Side-chain changes in a nanobody designed against a DUF4031 protein

The target is a DUF4031 domain-containing protein from the bacterial phylum Pseudomonadota, and the chain used here may be a single domain of it.

Target sequence: MTVYVDDMRAQVGPHVLCHMIADTEAELHAMADAIGQPRHRYQGDHYDISWAQRARAVALGAMEITMRQAGSMHSRRKQLGFLGSPHDAVQWLRAHVASTRGRM

The site combines the target's amino terminus with nearby helices and loops. The binder is a nanobody of 122 residues.

Starting design: QVQLVESGGALVQPGGSLRLSCAASGFTVRNYVMRWYRQAPGKEREWVATIFRLIDSAAYEDSVKGRFTISRDDARNTVYLQMNSLKPEDTAVYYCAKQDTDPATPEPVYSWGQGTQVTVSS

Here is the predicted structure of the unmutated complex.
């Protein structure tokens, strides 16, 4: 059970954003508070955070994953109810869903 | 050598309080995400609380929020779980865990203590 940050670089105005997800909602919200991301920015299953916030999250114990891993884990949670390991997420998605549009 | 030793588990009445300790050696607790889990008989180990690296930011499982507090004492290299308003459903073996990352794969790896028994009964 942990907090993850991906390596997406989405330009939104002056900010470059990535995703933050977690095994538990409570840990996700606690990390968001610690890095200065307000609760109203919660997207129902993740936060979009800046790369500065990402660096703070990693310093506080978040694990770095790829955007493809994050998207695959998100799809797995929607189907099975849990994120599981980043290590096998892409392979799991390939085996269980021929295509997915569920990137975060 | 990483070691985690839990203590403080006891038999208590409902409504009582206990403080669990997790004495660590072989690493500095402040530099790691530290967690408490519990396992009731016949059930899977479940997450209870987390304290992040470096700062006192913490997260709690819903059923313990407001009753349990995770903390650490850097001078004693020890993590605590203060448990108040204890209920029979809190009966379990409580485990301290150190979160690591496998550098070859981005996956959390845990080091565990031996556990300490908490029994809440009337």
């Amino acid at each position: 059970m942990t907090v993850y940050v991906d390596d997406m670089r989405a330009q939104v105005g002056p900010h470059v954003l990535c995703h933050m997800i977690a095994d538990t909602e409570a840990e996700l919200h606690a990390m968001a508070d610690a890095i200065g991301q307000p609760r109203h920015r919660y997207q129902g299953d993740h936060y979009d955070i800046s790369w500065a916030q990402r660096a703070r999250a990693v310093a506080l114990g978040a694990m770095e994953i790829t955007m493809r891993q994050a998207g695959s884990m998100h799809s797995r949670r929607k189907q099975l109810g849990f994120l599981g390991s980043p290590h096998d997420a892409v392979q799991w998605l390939r085996a269980h869903v021929a295509s997915t549009r569920g990137r975060m | 050598q990483v070691q985690l030793v839990e203590s403080g588990g006891a038999l208590v009445q409902p409504g009582g309080s206990l403080r669990l300790s997790c004495a660590a050696s072989g690493f500095t607790v402040r530099n790691y995400v530290m967690r408490w889990y519990r396992q009731a008989p016949g059930k899977e180990r479940e997450w209870v609380a987390t304290i992040f690296r470096l700062i006192d930011s913490a997260a709690y499982e819903d059923s313990v929020k407001g009753r349990f507090t995770i903390s650490r004492d850097d001078a004693r290299n020890t993590v605590y779980l203060q448990m108040n308003s204890l209920k029979p459903e809190d009966t379990a073996v409580y485990y301290c865990a150190k979160q690591d990352t496998d550098p070859a794969t981005p996956e959390p790896v845990y080091s565990w203590g031996q556990g300490t028994q908490v029994t809440v009964s009337s």

Numbering runs sequentially along each chain and follows no antibody scheme. All structures and changes in binding are computed rather than measured.

At the start, binder R35, W47 and T50 gather around target E27. The binder's second complementarity-determining loop, CDR2, lies against target A30, M31 and L60, while CDR3 reaches target M63, S85 and H87. Each trial alters the best design so far and is compared with it.

Trial 1 makes the change F52I in CDR2, where the phenylalanine rests on target A30 and M31. The change is predicted to weaken binding greatly and is dropped. The variant cannot be placed reliably on the target, so its contacts are unknown. A smaller, branched side chain may be unable to cover the same surface as the ring.

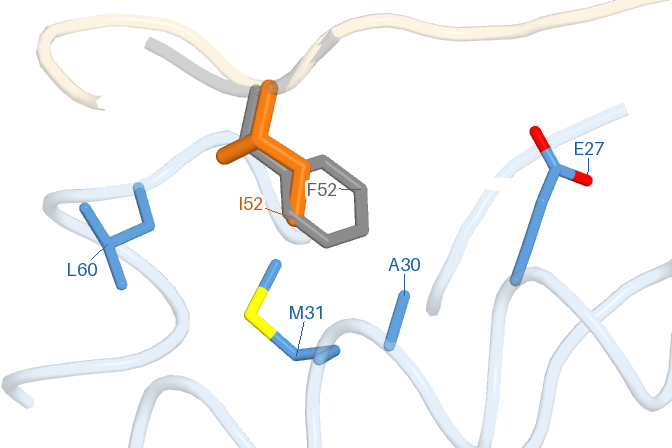
F52I beside target E27, A30, M31 and L60, with the old side chain in gray, the new one in orange and the target's residues in blue. Only one of the repeated predictions is pictured each time, with dashes for its possible hydrogen bonds; the text counts only contacts that most of the models share.

Trial 2 tests V33I+L54P+P108Y. Binder V33 lies against target G61, L54 grazes target A59 and L60, and P108 touches target M63. Predicted affinity worsens sharply, and the set is discarded. No dependable bound structure emerges. Added bulk or a proline constraint in CDR2 could be responsible, but the effects cannot be separated.

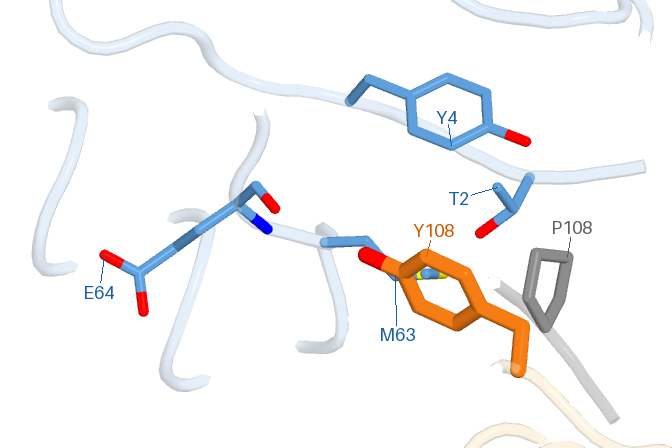
P108Y, with the variant laid onto the earlier design's pose, near target T2, Y4, M63 and E64.

Trial 3 tests R53T+L54K+Q99Y. Binder R53 hydrogen-bonds to the backbone of target V58 and L60 and rests on L60 and G61. Binder L54 brushes target A59 and L60, as Q99 does target M1, T2 and G61. The variant is expected to be a far worse binder and is set aside. T53 bonds to the backbone of target A59, L60 and G61, K54 hardly engages, and Y99 meets target M1 and T2. Elsewhere, binder W47, T105 and E107 lose contact with target M1, H87 and S85, respectively, so the local gains may come at the expense of the wider fit.

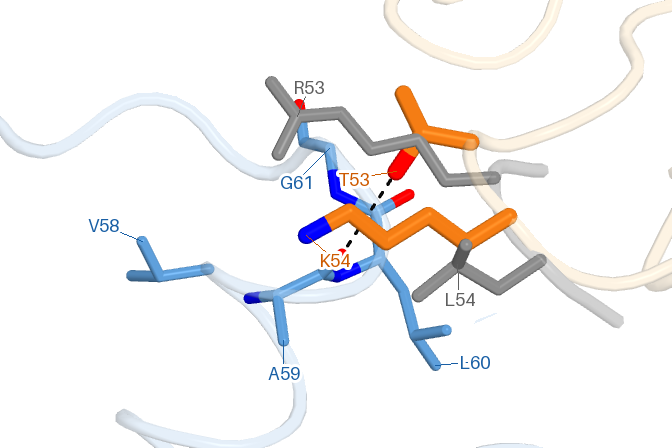
R53T+L54K beside target V58, A59, L60 and G61.

Trial 4 introduces E107D in CDR3, where the glutamate hydrogen-bonds to target S85. Modelled binding moves upward, and the change is carried forward. The aspartate sits against target S85 and H87 and bonds to both the backbone and side chain of H87, while binder P106 gains contact with target I65 and P86. Aspartate holds the same charge on a shorter arm, which probably lets the loop settle closer.

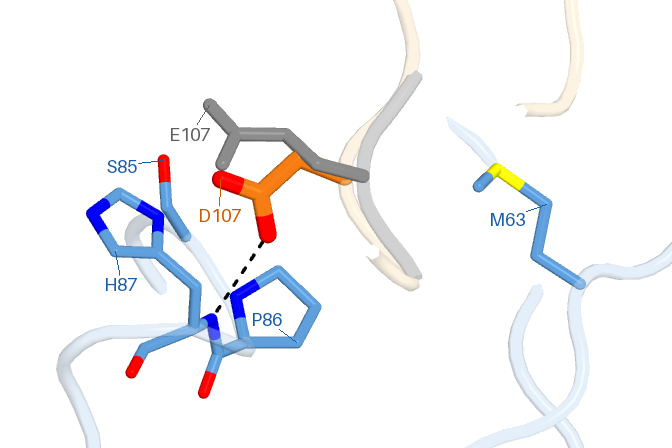
E107D with target M63, S85, P86 and H87.

Trial 5 makes Q99F in CDR3, replacing a glutamine that now hydrogen-bonds to target T2. The change is predicted to be strongly affinity-reducing and is not kept. The ring lies on target M1 and T2 but cannot form that bond, and binder P106 parts from target I65 and P86. As with the earlier tyrosine, an aromatic ring here seems to disturb contacts farther along CDR3.

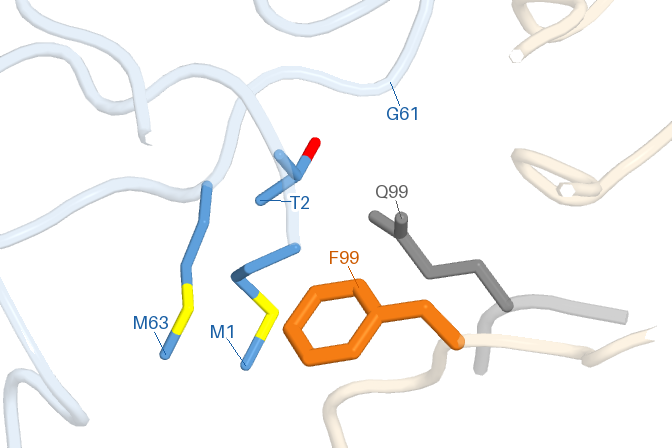
Q99F with target M1, T2, G61 and M63.

Trial 6 tests S57H+P106G+D107E. Binder S57 skims target A34, P106 touches target I65 and P86, and D107 engages target S85 and H87. Computed affinity stands below that of the best design so far, which is retained. H57 gains a hydrogen bond to target D33, but G106 has no lasting contact. E107 bonds to target S85 and the H87 backbone, without the bond to the histidine side chain. Undoing E107D plausibly contributes to the decline, while the roles of the other changes remain open.

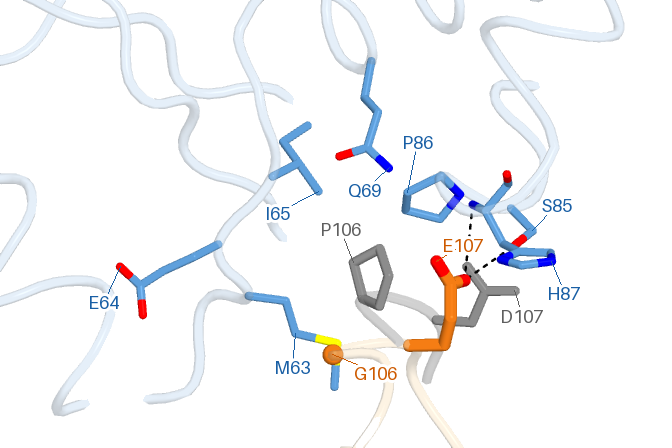
D107E+P106G near target M63, I65, S85, P86 and H87.

Trial 7 makes F52Y, adding a hydroxyl to a ring that contacts target V3, A30, M31 and L60. This greatly weakens predicted binding, so phenylalanine stays. The tyrosine bonds to the backbone of target E27 and keeps the other contacts except L60. Burying a polar group in this largely nonpolar patch probably costs more than the hydrogen bond returns.

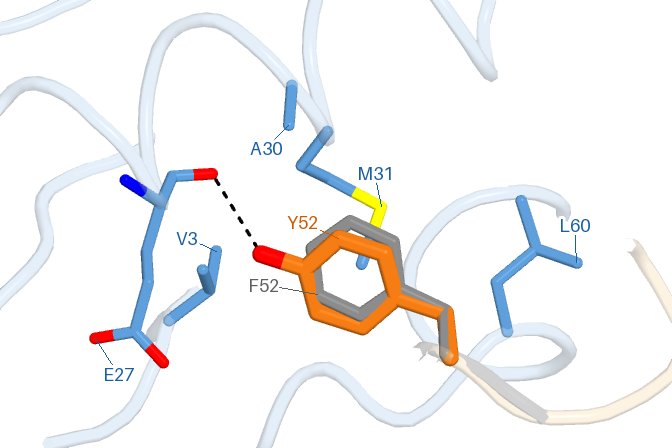
F52Y among target V3, E27, A30, M31 and L60.

Trial 8 introduces D107F, replacing the aspartate that touches target S85 and bonds to H87. Modelled affinity worsens greatly, and the change is dropped. The ring still meets target H87, but the hydrogen bonds vanish and binder P106 loses target I65. Nonpolar contact appears to be a poor substitute for polar pairing here.

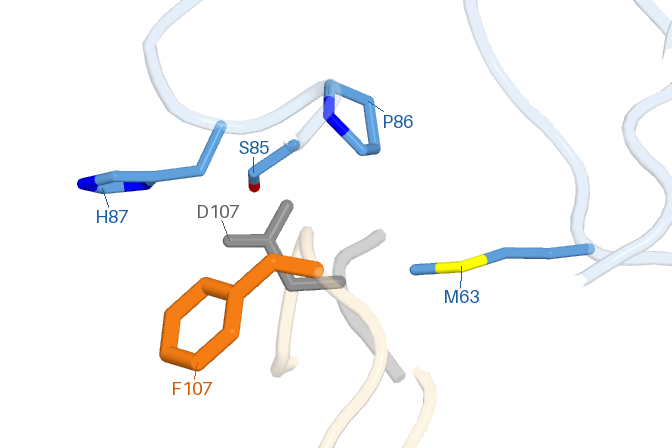
D107F with target M63, S85, P86 and H87.

Trial 9 makes P108I in CDR3, where the proline rests on target M63. By prediction this is probably a neutral change, and proline is retained. Isoleucine also reaches M63. Binder T105 and D107 gain bonds to target H87 and S85, respectively, while P106 loses its packing and D107 its bond to the H87 backbone. These shifts may roughly cancel.

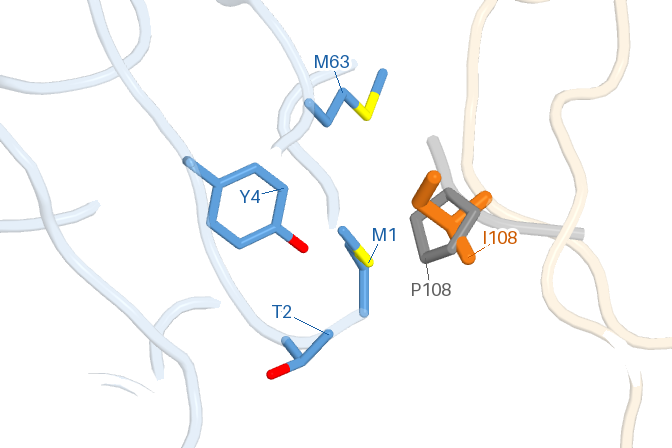
P108I with target M1, T2, Y4 and M63.

Trial 10 introduces T101K in CDR3, where the threonine now only brushes target M63. Predicted binding moves upward, and the change joins E107D in the best design so far. The lysine lies against M63, and binder P108 gains contact with target Y4. No salt bridge appears, so the benefit may come from the reach of lysine's hydrocarbon stem.

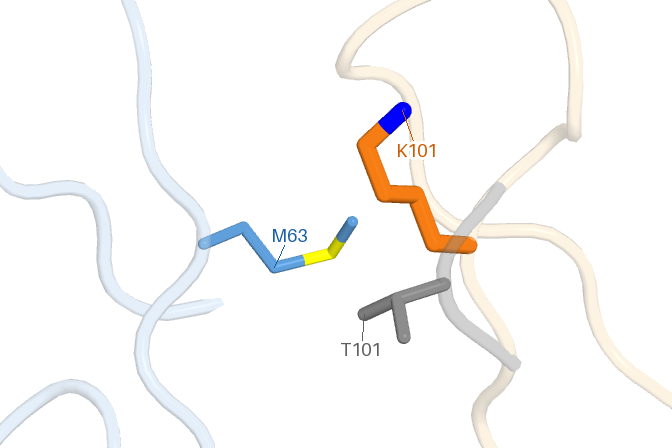
T101K beside target M63.

Trial 11 makes P108A, replacing a proline that now sits on target T2 and Y4. The change is computed to reduce affinity sharply and is discarded. Alanine makes no persistent contact, and binder R53, K101 and T105 lose interactions with target V58, M63 and H87, respectively. Since isoleucine is tolerated, the position seems to need enough side chain to reach the target, though not necessarily a ring.

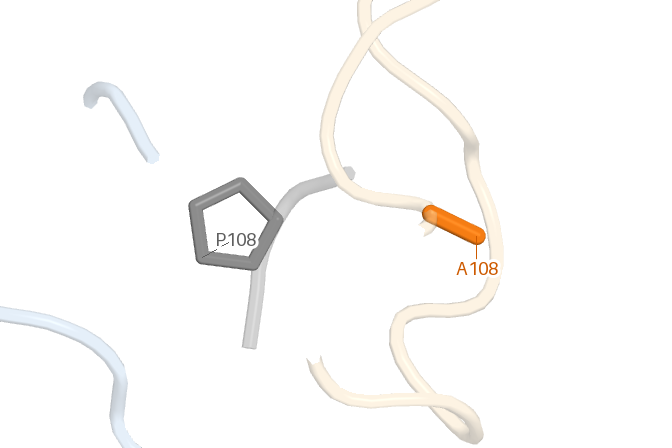
P108A, with the old binder laid onto the new pose and no target residue near enough to be drawn.

Trial 12 tests F52L+I55L+K101I. Binder F52 touches target A30, M31 and L60, I55 touches target L60, and K101 touches target M63. Predicted affinity stands far below that of the best design so far, and none of the changes is kept. L55 and I101 retain their partners, but L52 reaches only target M31, and binder P106 loses target I65 and P86. The missing ring is a likely contributor, although this trial does not isolate it.

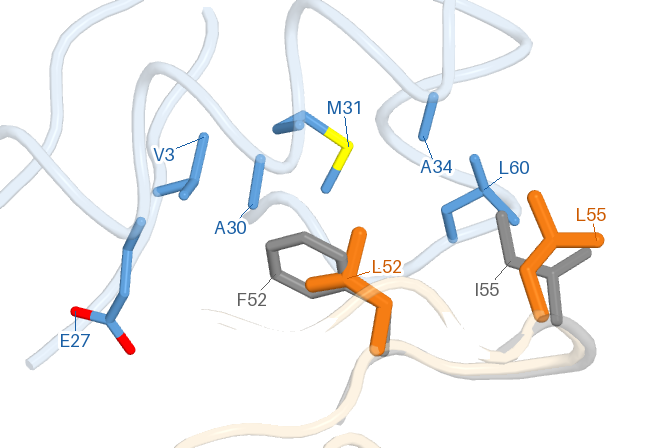
F52L+I55L among target V3, E27, A30, M31, A34 and L60.

Trial 13 tests F52M+Q99T+D107L. Binder F52 covers target A30, M31 and L60, Q99 bonds to target T2, and D107 touches target P86 and bonds to H87. The combination is expected to weaken binding greatly and is dropped. Its placement is too uncertain for contacts to explain the result, though other replacements of F52 and D107 fare badly on their own.

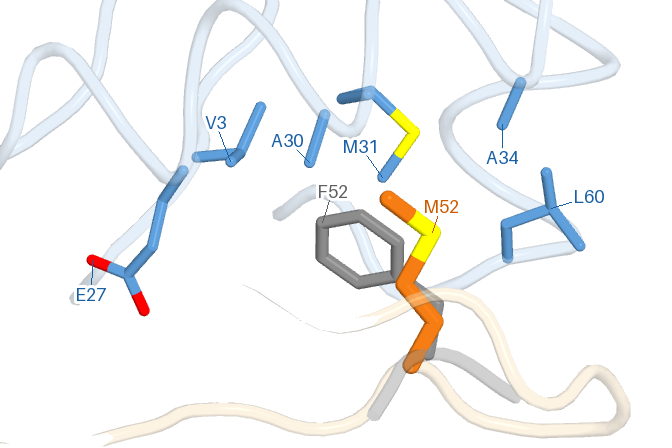
F52M with target V3, E27, A30, M31, A34 and L60.

Trial 14 tests L54G+P106G+Y110N. Binder L54 grazes target A59 and L60, P106 rests on target I65 and P86, and Y110 bonds to the backbone of target M1. Predicted affinity improves, and all three changes are carried forward. G54 and N110 have no stable contact, and G106 only skims target M63. Binder Q99 trades its bond to target T2 for one to the G61 backbone, and P108 gains target P86. The new residues' own contacts do not explain the gain. Smaller residues may let the loops adjust, but no single change can take the credit.

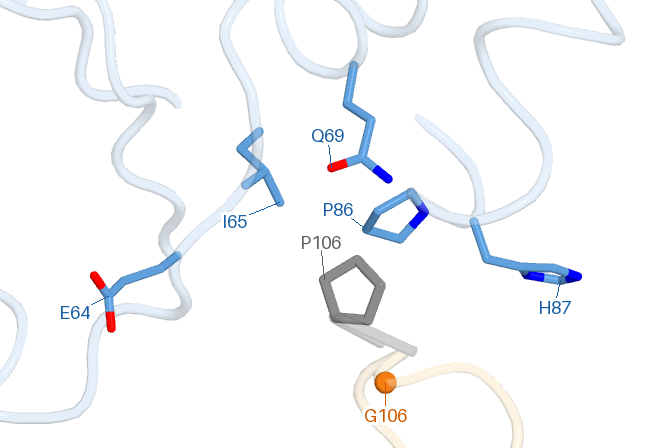
P106G near target E64, I65, Q69, P86 and H87.

Trial 15 tests F52L+K101I+D107T. Binder F52 now contacts target V3, E27, A30, M31 and L60, K101 meets target M63, and D107 spans target S85 to H87. The variant is predicted to be a far worse binder and is set aside. I101 keeps M63, but L52 touches only M31, and T107 touches H87 without hydrogen bonds. The losses at binder positions 52 and 107 may both matter.

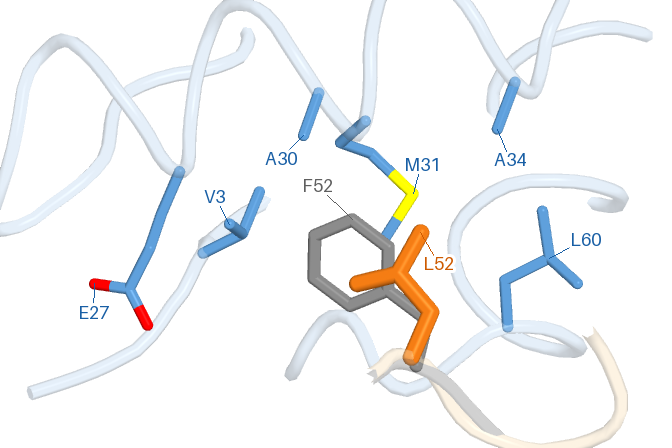
F52L among target V3, E27, A30, M31, A34 and L60.

Trial 16 makes P108Q, where the proline now contacts target T2, Y4, M63 and P86. Modelled binding moves neither clearly up nor down, and proline stays. Glutamine keeps T2 and M63 and bonds to the backbone of target M1, while binder R35 and Q99 gain bonds to target T2. These polar contacts may offset the packing lost here and elsewhere.

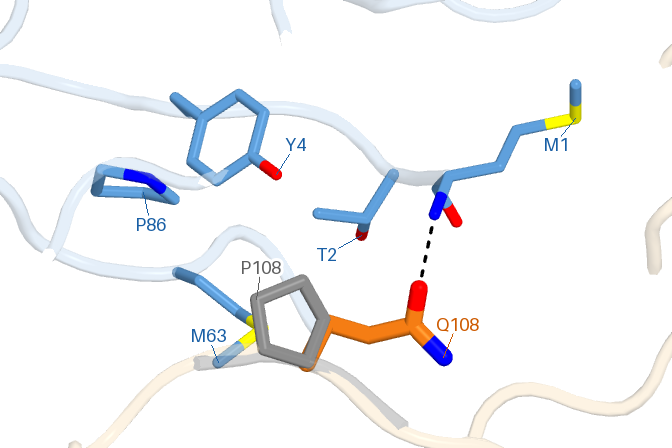
P108Q with target M1, T2, Y4, M63 and P86.

Trial 17 introduces F52T, replacing the ring that lies among target V3, E27, A30, M31 and L60. The change is predicted to be strongly affinity-reducing and is not kept. Threonine reaches only L60, and binder D107 loses its contact with target P86 and its bond to the H87 side chain. A small polar residue probably leaves the patch unfilled, with effects extending to CDR3.

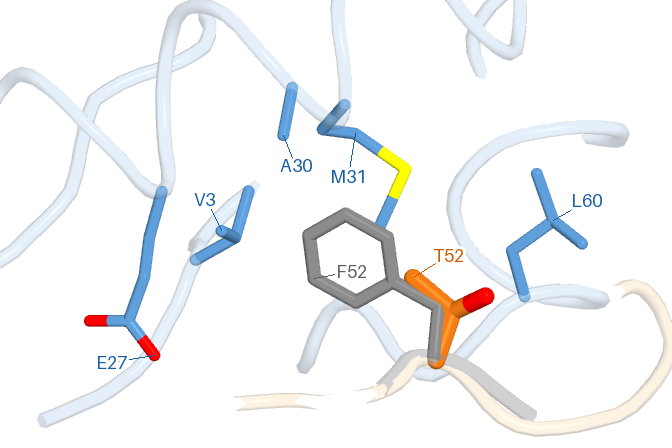
F52T with target V3, E27, A30, M31 and L60.

Trial 18 makes V33M in CDR1, where the valine lies against target G61. Computed affinity stands about level with that of the best design so far, and valine is retained. Methionine also touches G61, while binder R35 shifts from target M1 to T2. The longer side chain seems to be accommodated without finding a new partner.

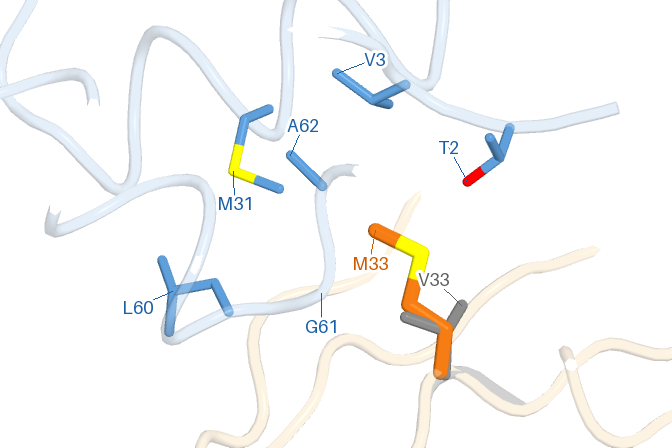
V33M near target T2, V3, M31, L60, G61 and A62.

The best design overall is that of trial 14, carrying L54G+T101K+P106G+E107D+Y110N. Its predicted binding is far better than that of the start, and its interface is modelled with confidence.

Final design: QVQLVESGGALVQPGGSLRLSCAASGFTVRNYVMRWYRQAPGKEREWVATIFRGIDSAAYEDSVKGRFTISRDDARNTVYLQMNSLKPEDTAVYYCAKQDKDPATGDPVNSWGQGTQVTVSS

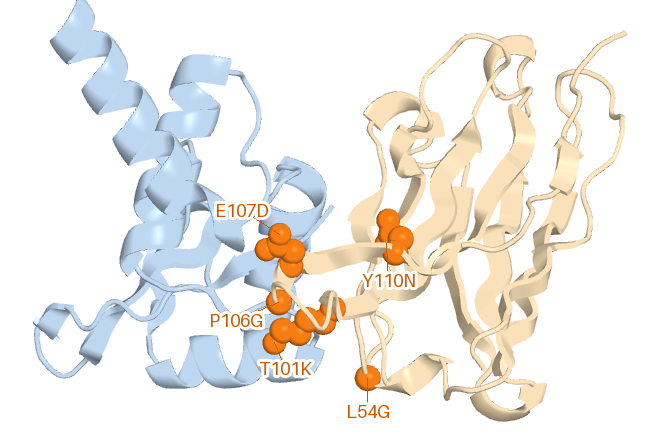
The whole final complex, with the target in pale blue, the binder in pale orange and the side chains that differ from the start as orange spheres.

Against this target, the predictions favor phenylalanine at binder position 52 to cover the patch around target M31, and aspartate at 107 to hydrogen-bond with target H87. They prefer lysine to threonine at 101, beside target M63, and a side chain at 108 large enough to reach the target, with proline, isoleucine and glutamine about equal. Glutamine suits position 99, valine or methionine serves at 33, and G54, G106 and N110 are supported only as a group.

Around these positions, the favored design keeps the salt bridge from binder R35 to target E27, the contacts of binder W47 and T50 with that same glutamate, and those of binder R53 and I55 with target L60, although none is tested alone. The predictions argue against smaller or hydroxyl-bearing side chains at 52, aromatic rings at 99, longer or nonpolar residues at 107, and alanine at 108.